# Nanobody mutations against a putative Thorsellia anophelis endonuclease

The nanobody covers a surface of a putative endonuclease from Thorsellia anophelis formed by a β-strand, a neighbouring helix and the loops that follow each. Every structure and change in binding described here comes from a computational model, not from experiment.

Target sequence: MIIINDSTSNPITNTDWCLYMIEDRYESIYTGITNNLTKRFLAHQKGKGAKALRGKSPLRIVYVLTELTHKKAAQLEYKIKQLPRAQKLKIILGEFNPLELI

Starting nanobody: QVQLVESGGGLVQAGGSLRLSCAASGFTGDNYREAWYRQAPGKEREWVAAISTFSGVTRYADSVKGRFTISRDNAKNTVYLQMNSLKPEDTAVYYCNVNPLSSSTSGEKYWGQGTQVTVSA

Here is the predicted structure of the unmutated complex.
Amino acid sequence: MIIINDSTSNPITNTDWCLYMIEDRYESIYTGITNNLTKRFLAHQKGKGAKALRGKSPLRIVYVLTELTHKKAAQLEYKIKQLPRAQKLKIILGEFNPLELI
Amino acid sequence: QVQLVESGGGLVQAGGSLRLSCAASGFTGDNYREAWYRQAPGKEREWVAAISTFSGVTRYADSVKGRFTISRDNAKNTVYLQMNSLKPEDTAVYYCNVNPLSSSTSGEKYWGQGTQVTVSA
Repeated sequence: MIIINDSTSNPITNTDWCLYMIEDRYESIYTGITNNLTKRFLAHQKGKGAKALRGKSPLRIVYVLTELTHKKAAQLEYKIKQLPRAQKLKIILGEFNPLELI
Repeated sequence: QVQLVESGGGLVQAGGSLRLSCAASGFTGDNYREAWYRQAPGKEREWVAAISTFSGVTRYADSVKGRFTISRDNAKNTVYLQMNSLKPEDTAVYYCNVNPLSSSTSGEKYWGQGTQVTVSA
């Protein structure tokens, strides 16, 4: 279930950013942020996104955290990129709330 | 209205197998994590296994790796826990849990009522 706040999805909080994680063919986990996940993921799939994902298809999104401000998304991205794989998996499976990192 | 109903528990001898089911209803969307937890008498509830409905990524507690398998039937909106090589220490009430994956403060954890698993020596 994706939870969308009807009354605050757009204007007051500017929370149209998400943090996402992608698993590549080697089962490595890439972390990124965007305000348009559909467009960004398509770019990654076409090899026009992050260099780290180039040539590593198939790609799949394994985690999305929505309703972030750009500032929070950037802070989370920085912290999560430093984590070992085991802790990234805890985030992916809801065992650890990544907002506690910021 | 979200509901989670566990089934498939029972009494089994050590070394045996059980398959737990968690049927979910009332969910909208497809970006959440489903998990199994268990609580043995006198102990705190502990996580057992999880699966993302979005990606199918799975993870297991060390104590059950290689013995338990979590899976999902999207058509039935049902998550399963296949439990093999059961041990007496697996005796517990097993709970299904669903967490929506969102940036908002999490108050939207949903729990089933539990199903008893008893493993006799």

Residues are numbered sequentially along each chain, without an antibody scheme. Initially, the binder's CDR2 lies against target Arg60, Ile61 and Val62 and reaches the helix carrying Leu89, Ile92 and Leu93. CDR1 also touches Leu93, while CDR3 meets target Thr66, Glu67 and Leu68. Each round mutates the binder and compares it with the parent sequence, the best design up to that point.

## Round 1: Gly29→Asn/Pro100→Asn

Neither Gly29 in CDR1 nor Pro100 in CDR3 makes steady contact with the target. Replacing both leaves predicted affinity about level, and the parent sequence is kept. The asparagines find no lasting partners either, which probably explains the indifference.

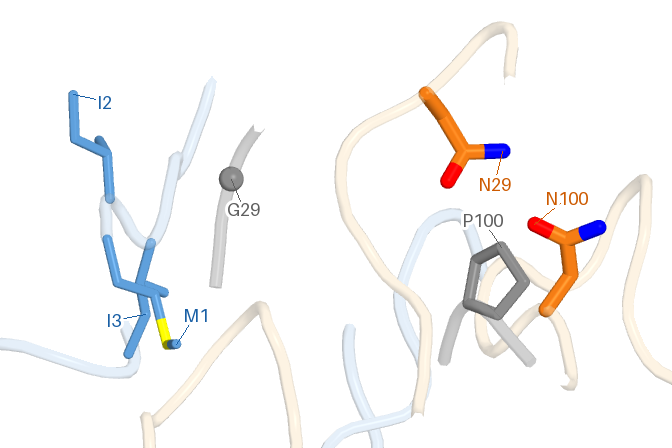
Gly29→Asn/Pro100→Asn is shown with target Met1, Ile2 and Ile3, with old side chains gray, new ones orange and target residues blue. In every panel, a dashed line is a polar contact in that particular model; the text counts only contacts that most of the models share.

## Round 2: Arg33→Ile/Val57→Tyr

Arg33 in CDR1 rests on target Leu93 and hydrogen-bonds to its backbone; Val57 in CDR2 contacts target Val62 and Ile92. The pair is predicted to boost binding and is carried forward. Ile33 only grazes Ile92 and Leu93, while Tyr57 lies against target Glu23, Arg60 and Val62 and hydrogen-bonds to Glu23. A hydroxyl-tipped ring plausibly suits this partly charged patch, although neither mutation is tested alone.

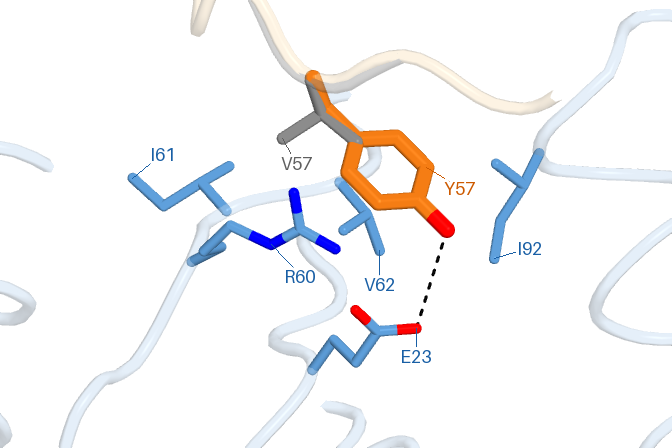
Val57→Tyr is shown with target Glu23, Arg60, Val62 and Ile92, the old binder overlaid on the new pose.

## Round 3: Ser103→Gln

Ser103 in CDR3 forms a main-chain hydrogen bond with target Thr66 and touches Glu67. Glutamine is predicted to be tolerated, without displacing the parent sequence. It keeps both contacts and reaches target Leu68 and Leu99, apparently for little return.

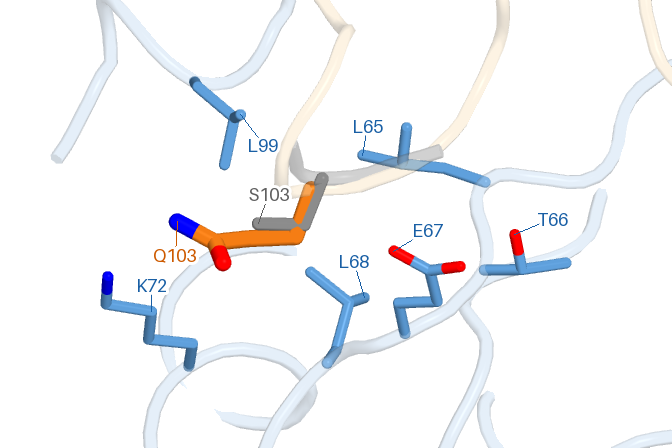
Ser103→Gln is shown with target Thr66, Glu67, Leu68 and Leu99.

## Round 4: Phe54→Tyr

Phe54 in CDR2 sits against target Leu37, Ile61 and Val64. The modelled interaction is essentially unchanged, so phenylalanine stays. Tyrosine covers the same hydrophobic residues, and its hydroxyl seems to find no partner.

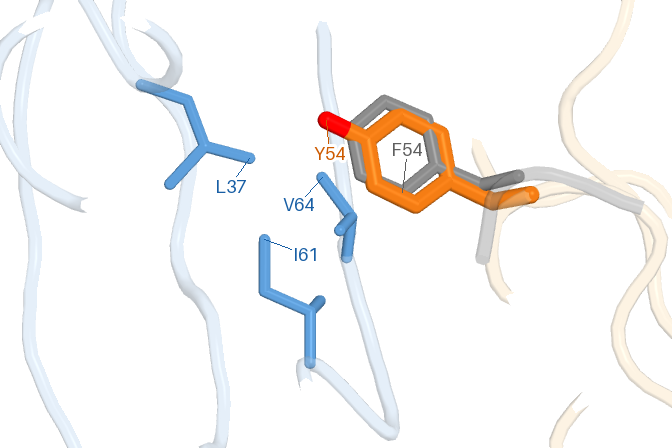
Phe54→Tyr is shown with target Leu37, Ile61 and Val64.

## Round 5: Gly107→Leu

Gly107 in CDR3 just brushes target Asn97. Leucine is expected to hurt and is rejected. The variant has no reliable binding pose; the loop may need glycine's small size or backbone freedom.

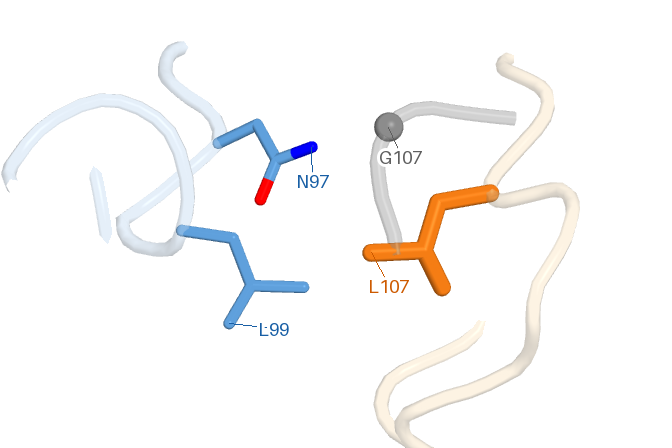
Gly107→Leu is shown with target Asn97 and Leu99.

## Round 6: Leu101→Ile/Ser102→Gly/Ser103→Leu

In CDR3, Leu101 touches target Tyr63, both serines touch Glu67, and the backbones of Leu101 and Ser103 hydrogen-bond to Thr66. Predicted affinity decreases, and the parent sequence stands. The binder cannot be placed with confidence. Altering three consecutive residues may disturb the backbone pairing, but none can be blamed individually.

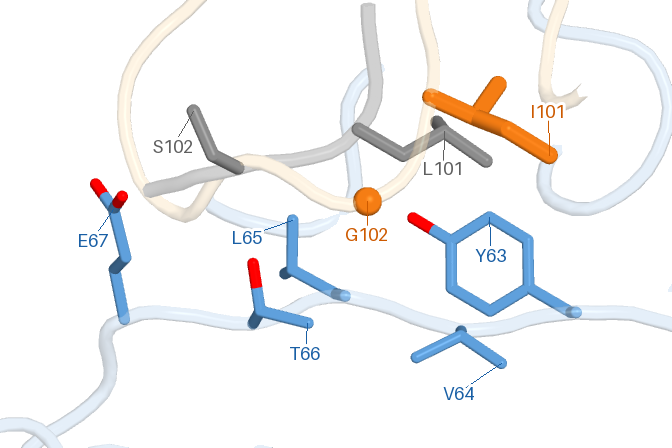
Leu101→Ile and Ser102→Gly are shown with target Tyr63, Thr66 and Glu67.

## Round 7: Tyr57→Phe/Ser106→Pro

Tyr57 hydrogen-bonds to target Glu23, and Ser106 in CDR3 bonds to target Asn97 through both backbone and side chain. The combination is predicted to diminish binding and is dropped. Phe57 retains target Arg60 and Val62 and adds Leu89 and Ile92, while Pro106 meets target Leu99. The hydrogen bonds at both positions disappear, and either loss could matter.

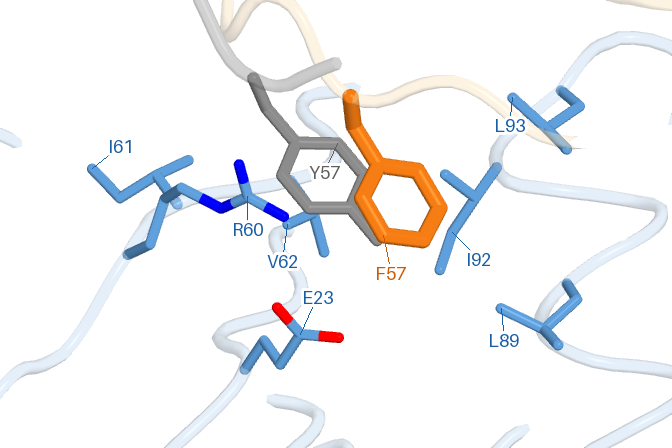
Tyr57→Phe is shown with target Glu23, Arg60, Val62, Leu89 and Ile92.

## Round 8: Ser55→Thr

Ser55 in CDR2 touches target Ile61 and hydrogen-bonds to its backbone. With threonine the modelled interaction gets stronger, giving a new parent sequence. Both contacts persist, so they do not explain the gain; the added methyl may fit more snugly or steady the loop.

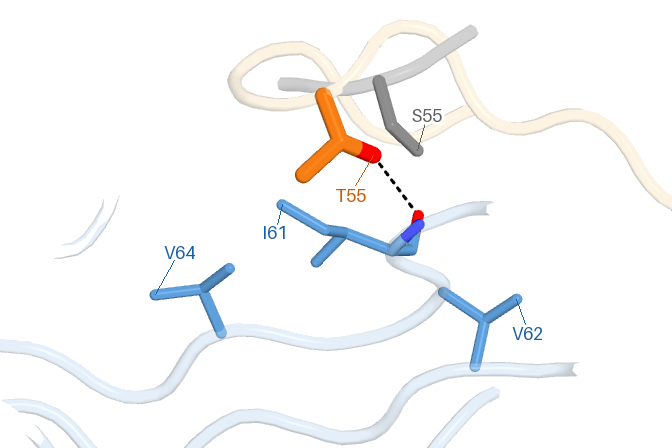
Ser55→Thr is shown with target Ile61, Val62 and Val64.

## Round 9: Leu101→Tyr

Leu101 leans on target Tyr63 and hydrogen-bonds through its backbone to Thr66. Tyrosine is predicted to be severely damaging and is discarded. It touches target Tyr63 and Val64, but the binder shifts, losing the Thr66 bonds and the hold of its Asn31, Phe54 and Thr55 on the strand. The ring is probably too bulky here.

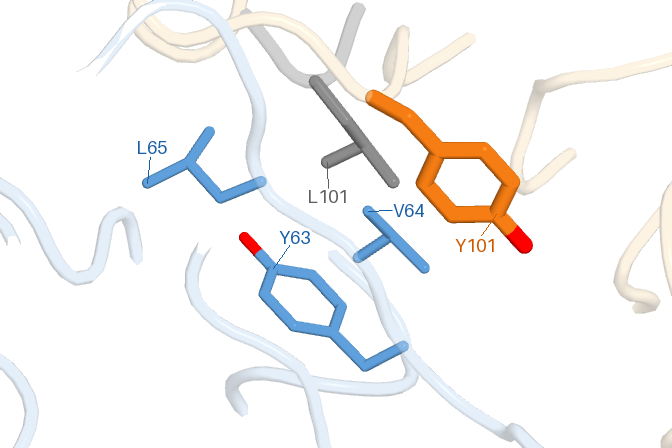
Leu101→Tyr is shown with target Tyr63, Val64 and Leu65.

## Round 10: Ile33→Lys/Lys109→Tyr

Ile33 lightly touches target Ile92 and Leu93, while Lys109 in CDR3 hydrogen-bonds to the backbone of target Glu95. Predicted affinity decreases sharply, so neither mutation is kept. Lys33 contacts Leu93 and bonds to the Ile92 backbone, and Tyr109 bonds to that of target Gly94, but binder Asn99 and Ser106 lose contacts. Placing a charge among hydrophobic residues may be costly, though this is not isolated.

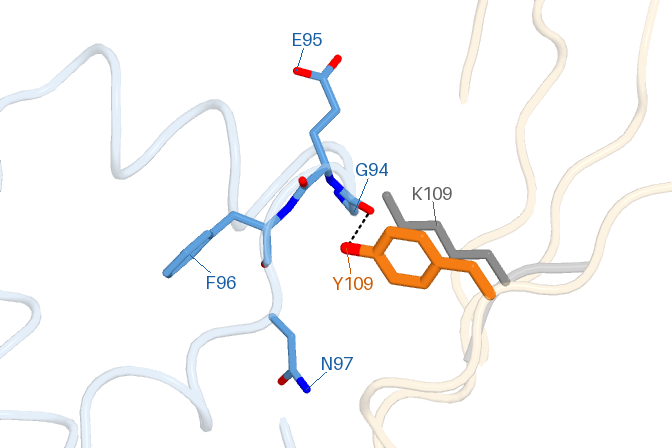
Lys109→Tyr is shown with target Gly94, Glu95, Phe96 and Asn97.

## Round 11: Tyr57→Lys

Tyr57 lies across target Arg60 and Val62. Lysine is expected to hurt considerably, and tyrosine remains. No dependable pose emerges, plausibly because a flat ring gives way to a flexible positive side chain beside Arg60.

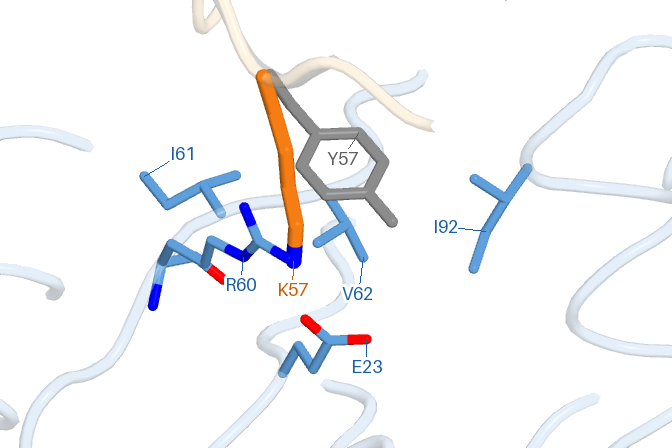
Tyr57→Lys is shown with target Glu23, Arg60 and Val62, the variant overlaid on the earlier pose.

## Round 12: Tyr57→Asp/Ser102→Tyr

Tyr57 covers target Arg60 and Val62, and Ser102 adjoins target Glu67. The modelled interaction gets much weaker, leaving the parent sequence in place. The pose is again uncertain. With both charges faring poorly at 57, loss of the ring is a likely factor, although Tyr102 could also crowd CDR3.

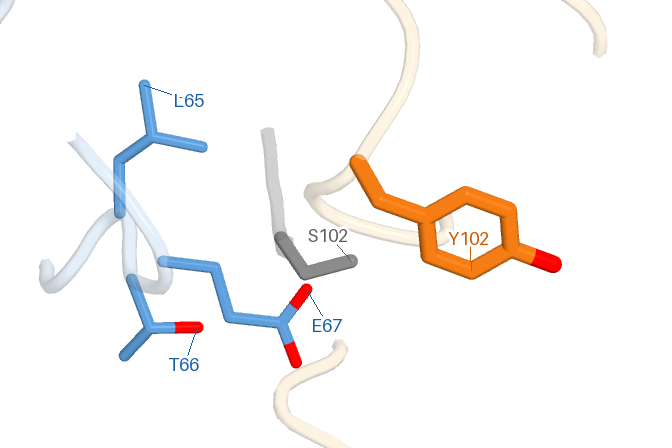
Ser102→Tyr is shown with target Leu65, Thr66 and Glu67, the variant overlaid on the earlier pose.

## Round 13: Leu101→Val

Leu101 contacts target Tyr63, with its backbone bonded to Thr66. Valine is predicted to be advantageous and enters the parent sequence. It nestles against target Tyr63 and Leu65, and binder Ile33 and Arg59 gain contacts with target Gly94 and Leu89, although several CDR3 backbone hydrogen bonds drop out. A compact side chain may let the binder settle closer, consistent with the tyrosine result.

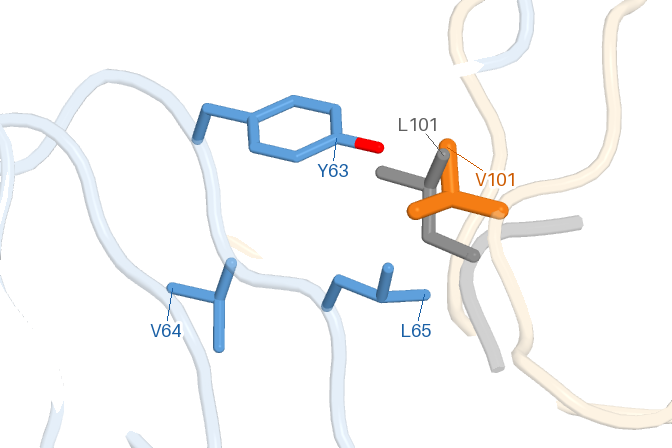
Leu101→Val is shown with target Tyr63, Val64 and Leu65.

## Round 14: Ser102→Leu/Ser103→Leu/Gly107→Arg

Ser102 grazes target Leu65 and Leu99, Ser103 hydrogen-bonds to the backbone of target Thr66 and Glu67, and Gly107 skims Asn97. The trio is predicted to diminish binding greatly and is set aside. No credible pose results. Three larger side chains may overfill the loop, and replacing Gly107 alone is already predicted to hurt in round 5.

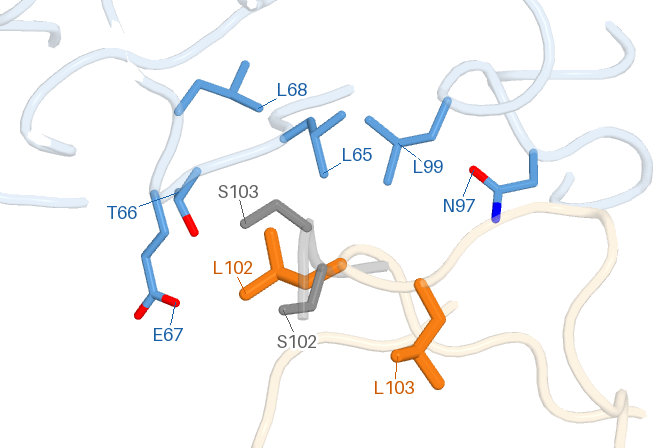
Ser102→Leu and Ser103→Leu are shown with target Leu65, Thr66, Glu67 and Leu99, the variant overlaid on the earlier pose.

## Round 15: Thr55→Val

Thr55 rests on target Ile61. Valine is expected to hurt, so threonine is retained. Val55 touches target Ile61 and Val62, while binder Arg59 loses target Leu89. Because the two side chains have similar shapes, the hydroxyl probably matters, although its bond to the Ile61 backbone appears in only some models.

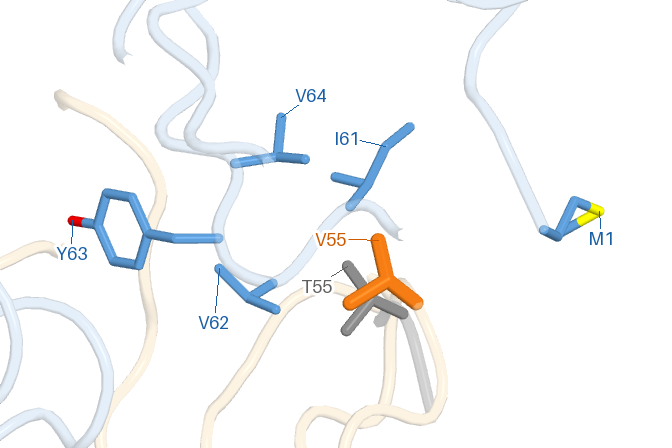
Thr55→Val is shown with target Ile61, Val62 and Val64.

## Round 16: Phe54→Asp/Tyr57→Ile/Arg59→Leu

In CDR2, Phe54 touches target Val64, and Tyr57 covers target Arg60, Val62 and Ile92 while bonding to Glu23. Arg59 forms a salt bridge with Glu23 and contacts target Leu89 and Leu93, near the like-charged Arg85. Predicted affinity decreases steeply, and the variant is abandoned. Its placement is unresolved, perhaps because two rings and a salt bridge vanish together.

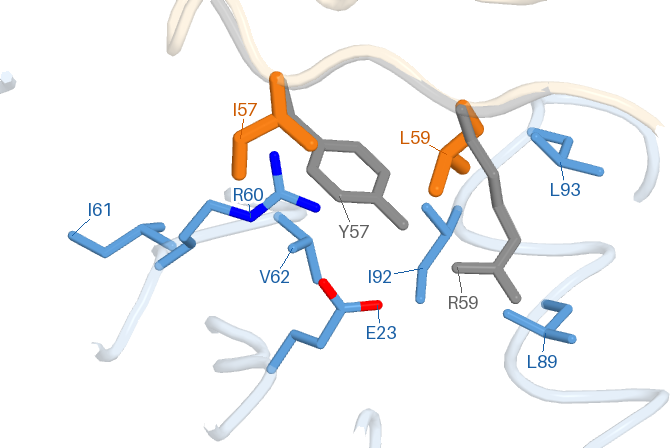
Tyr57→Ile and Arg59→Leu are shown with target Glu23, Arg60, Val62, Leu89 and Leu93, the variant overlaid on the earlier pose.

## Round 17: Ser106→Gly

Ser106 has no persistent target contact in the current parent sequence. Glycine is predicted to be neutral and is not adopted. It barely reaches target Asn97, suggesting that the serine side chain contributes little here.

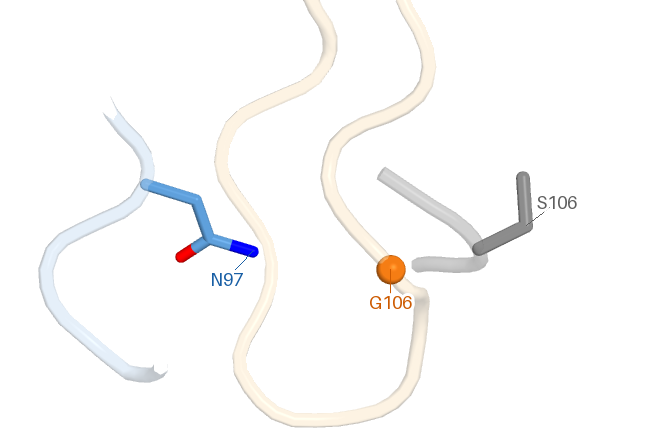
Ser106→Gly is shown with target Asn97.

## Round 18: Val101→Leu/Ser103→Ala/Lys109→Asp

Val101 contacts target Tyr63 and Leu65; Ser103 hydrogen-bonds to the backbone of target Thr66 and Glu67, and Lys109 to that of Glu95. These mutations are predicted to be highly damaging and are not kept. Leu101 and Ala103 pair with the Thr66 backbone, but Leu101 misses Leu65, Asp109 detaches, and binder Ile33 and Asn99 lose target Gly94. Undoing the valine substitution probably contributes, as may a negative charge near Glu95.

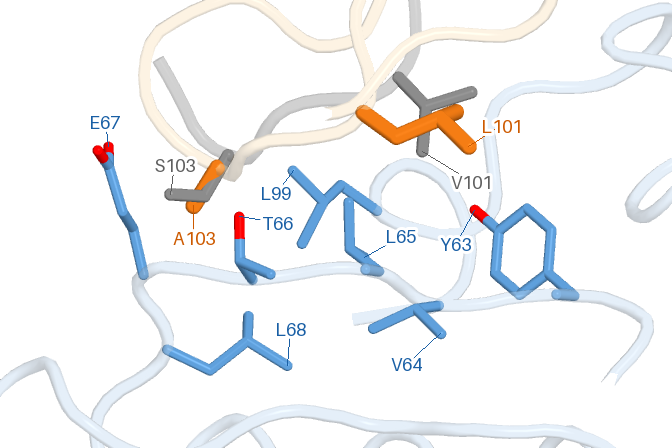
Val101→Leu and Ser103→Ala are shown with target Tyr63, Leu65, Thr66 and Glu67.

## Round 19: Gly56→Asp/Asn99→Arg/Ser103→Gly

Gly56 in CDR2 makes no steady contact, Asn99 in CDR3 touches target Gly94, and Ser103 bonds to the backbone of target Thr66 and Glu67. The combination is expected to help and becomes the parent sequence. Asp56 stays unengaged, while Arg99 bonds to the Gly94 backbone and reaches target Asn97. Binder Gly103, Val101 and Asn31 all hydrogen-bond to Thr66, though Lys109 releases target Glu95. Arginine's reach and renewed backbone pairing are plausible causes, but their shares cannot be separated.

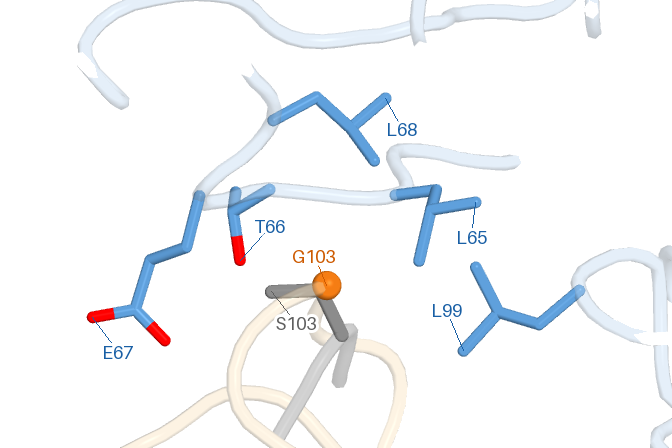
Ser103→Gly is shown with target Leu65, Thr66, Glu67 and Leu68.

## The final design

The best design overall carries Arg33→Ile/Ser55→Thr/Gly56→Asp/Val57→Tyr/Asn99→Arg/Leu101→Val/Ser103→Gly. Its predicted binding is far stronger than the starting nanobody's, and its interface is modelled with confidence.

Final nanobody: QVQLVESGGGLVQAGGSLRLSCAASGFTGDNYIEAWYRQAPGKEREWVAAISTFTDYTRYADSVKGRFTISRDNAKNTVYLQMNSLKPEDTAVYYCNVRPVSGSTSGEKYWGQGTQVTVSA

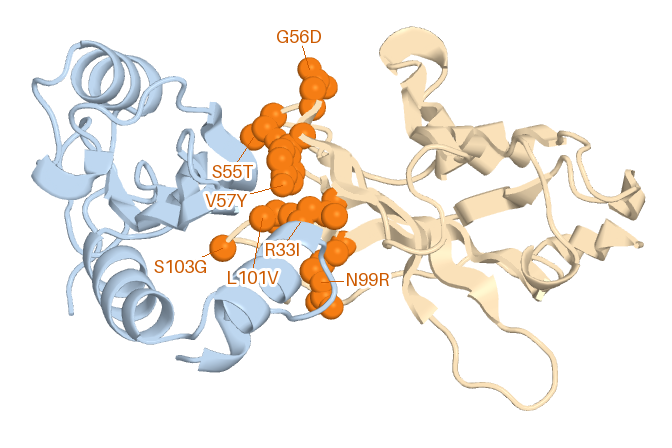
The final complex is shown with the target pale blue, the binder pale orange and side chains that differ from the start as orange spheres.

## What the target wants from a binder

Along the target strand, the predictions favor binder Tyr57 over Arg60 and Val62, a small hydroxyl-bearing Thr55 against Ile61, and either phenylalanine or tyrosine at 54 against Val64. A compact hydrophobic Val101 suits target Tyr63 and Leu65. Target Thr66 offers backbone pairing to binder positions 101 and 103, with the small polar Ser102 and Ser104 bonding to target Glu67.

At the end of the helix, binder Ile33, framework Trp47 and Arg59 gather around target Leu93, and Arg99 reaches target Gly94. The support for Ile33 and Arg99 comes only from combined mutations.

The predictions disfavor lysine at 57, a large ring at 101, valine at 55 and leucine in place of Gly107. Less certainly, they argue against other replacements of Tyr57, bulky hydrophobic residues at 102 and 103, lysine at 33, and tyrosine or aspartate at 109. Extra contacts alone do not ensure a predicted gain; side-chain size and polarity appear to matter more.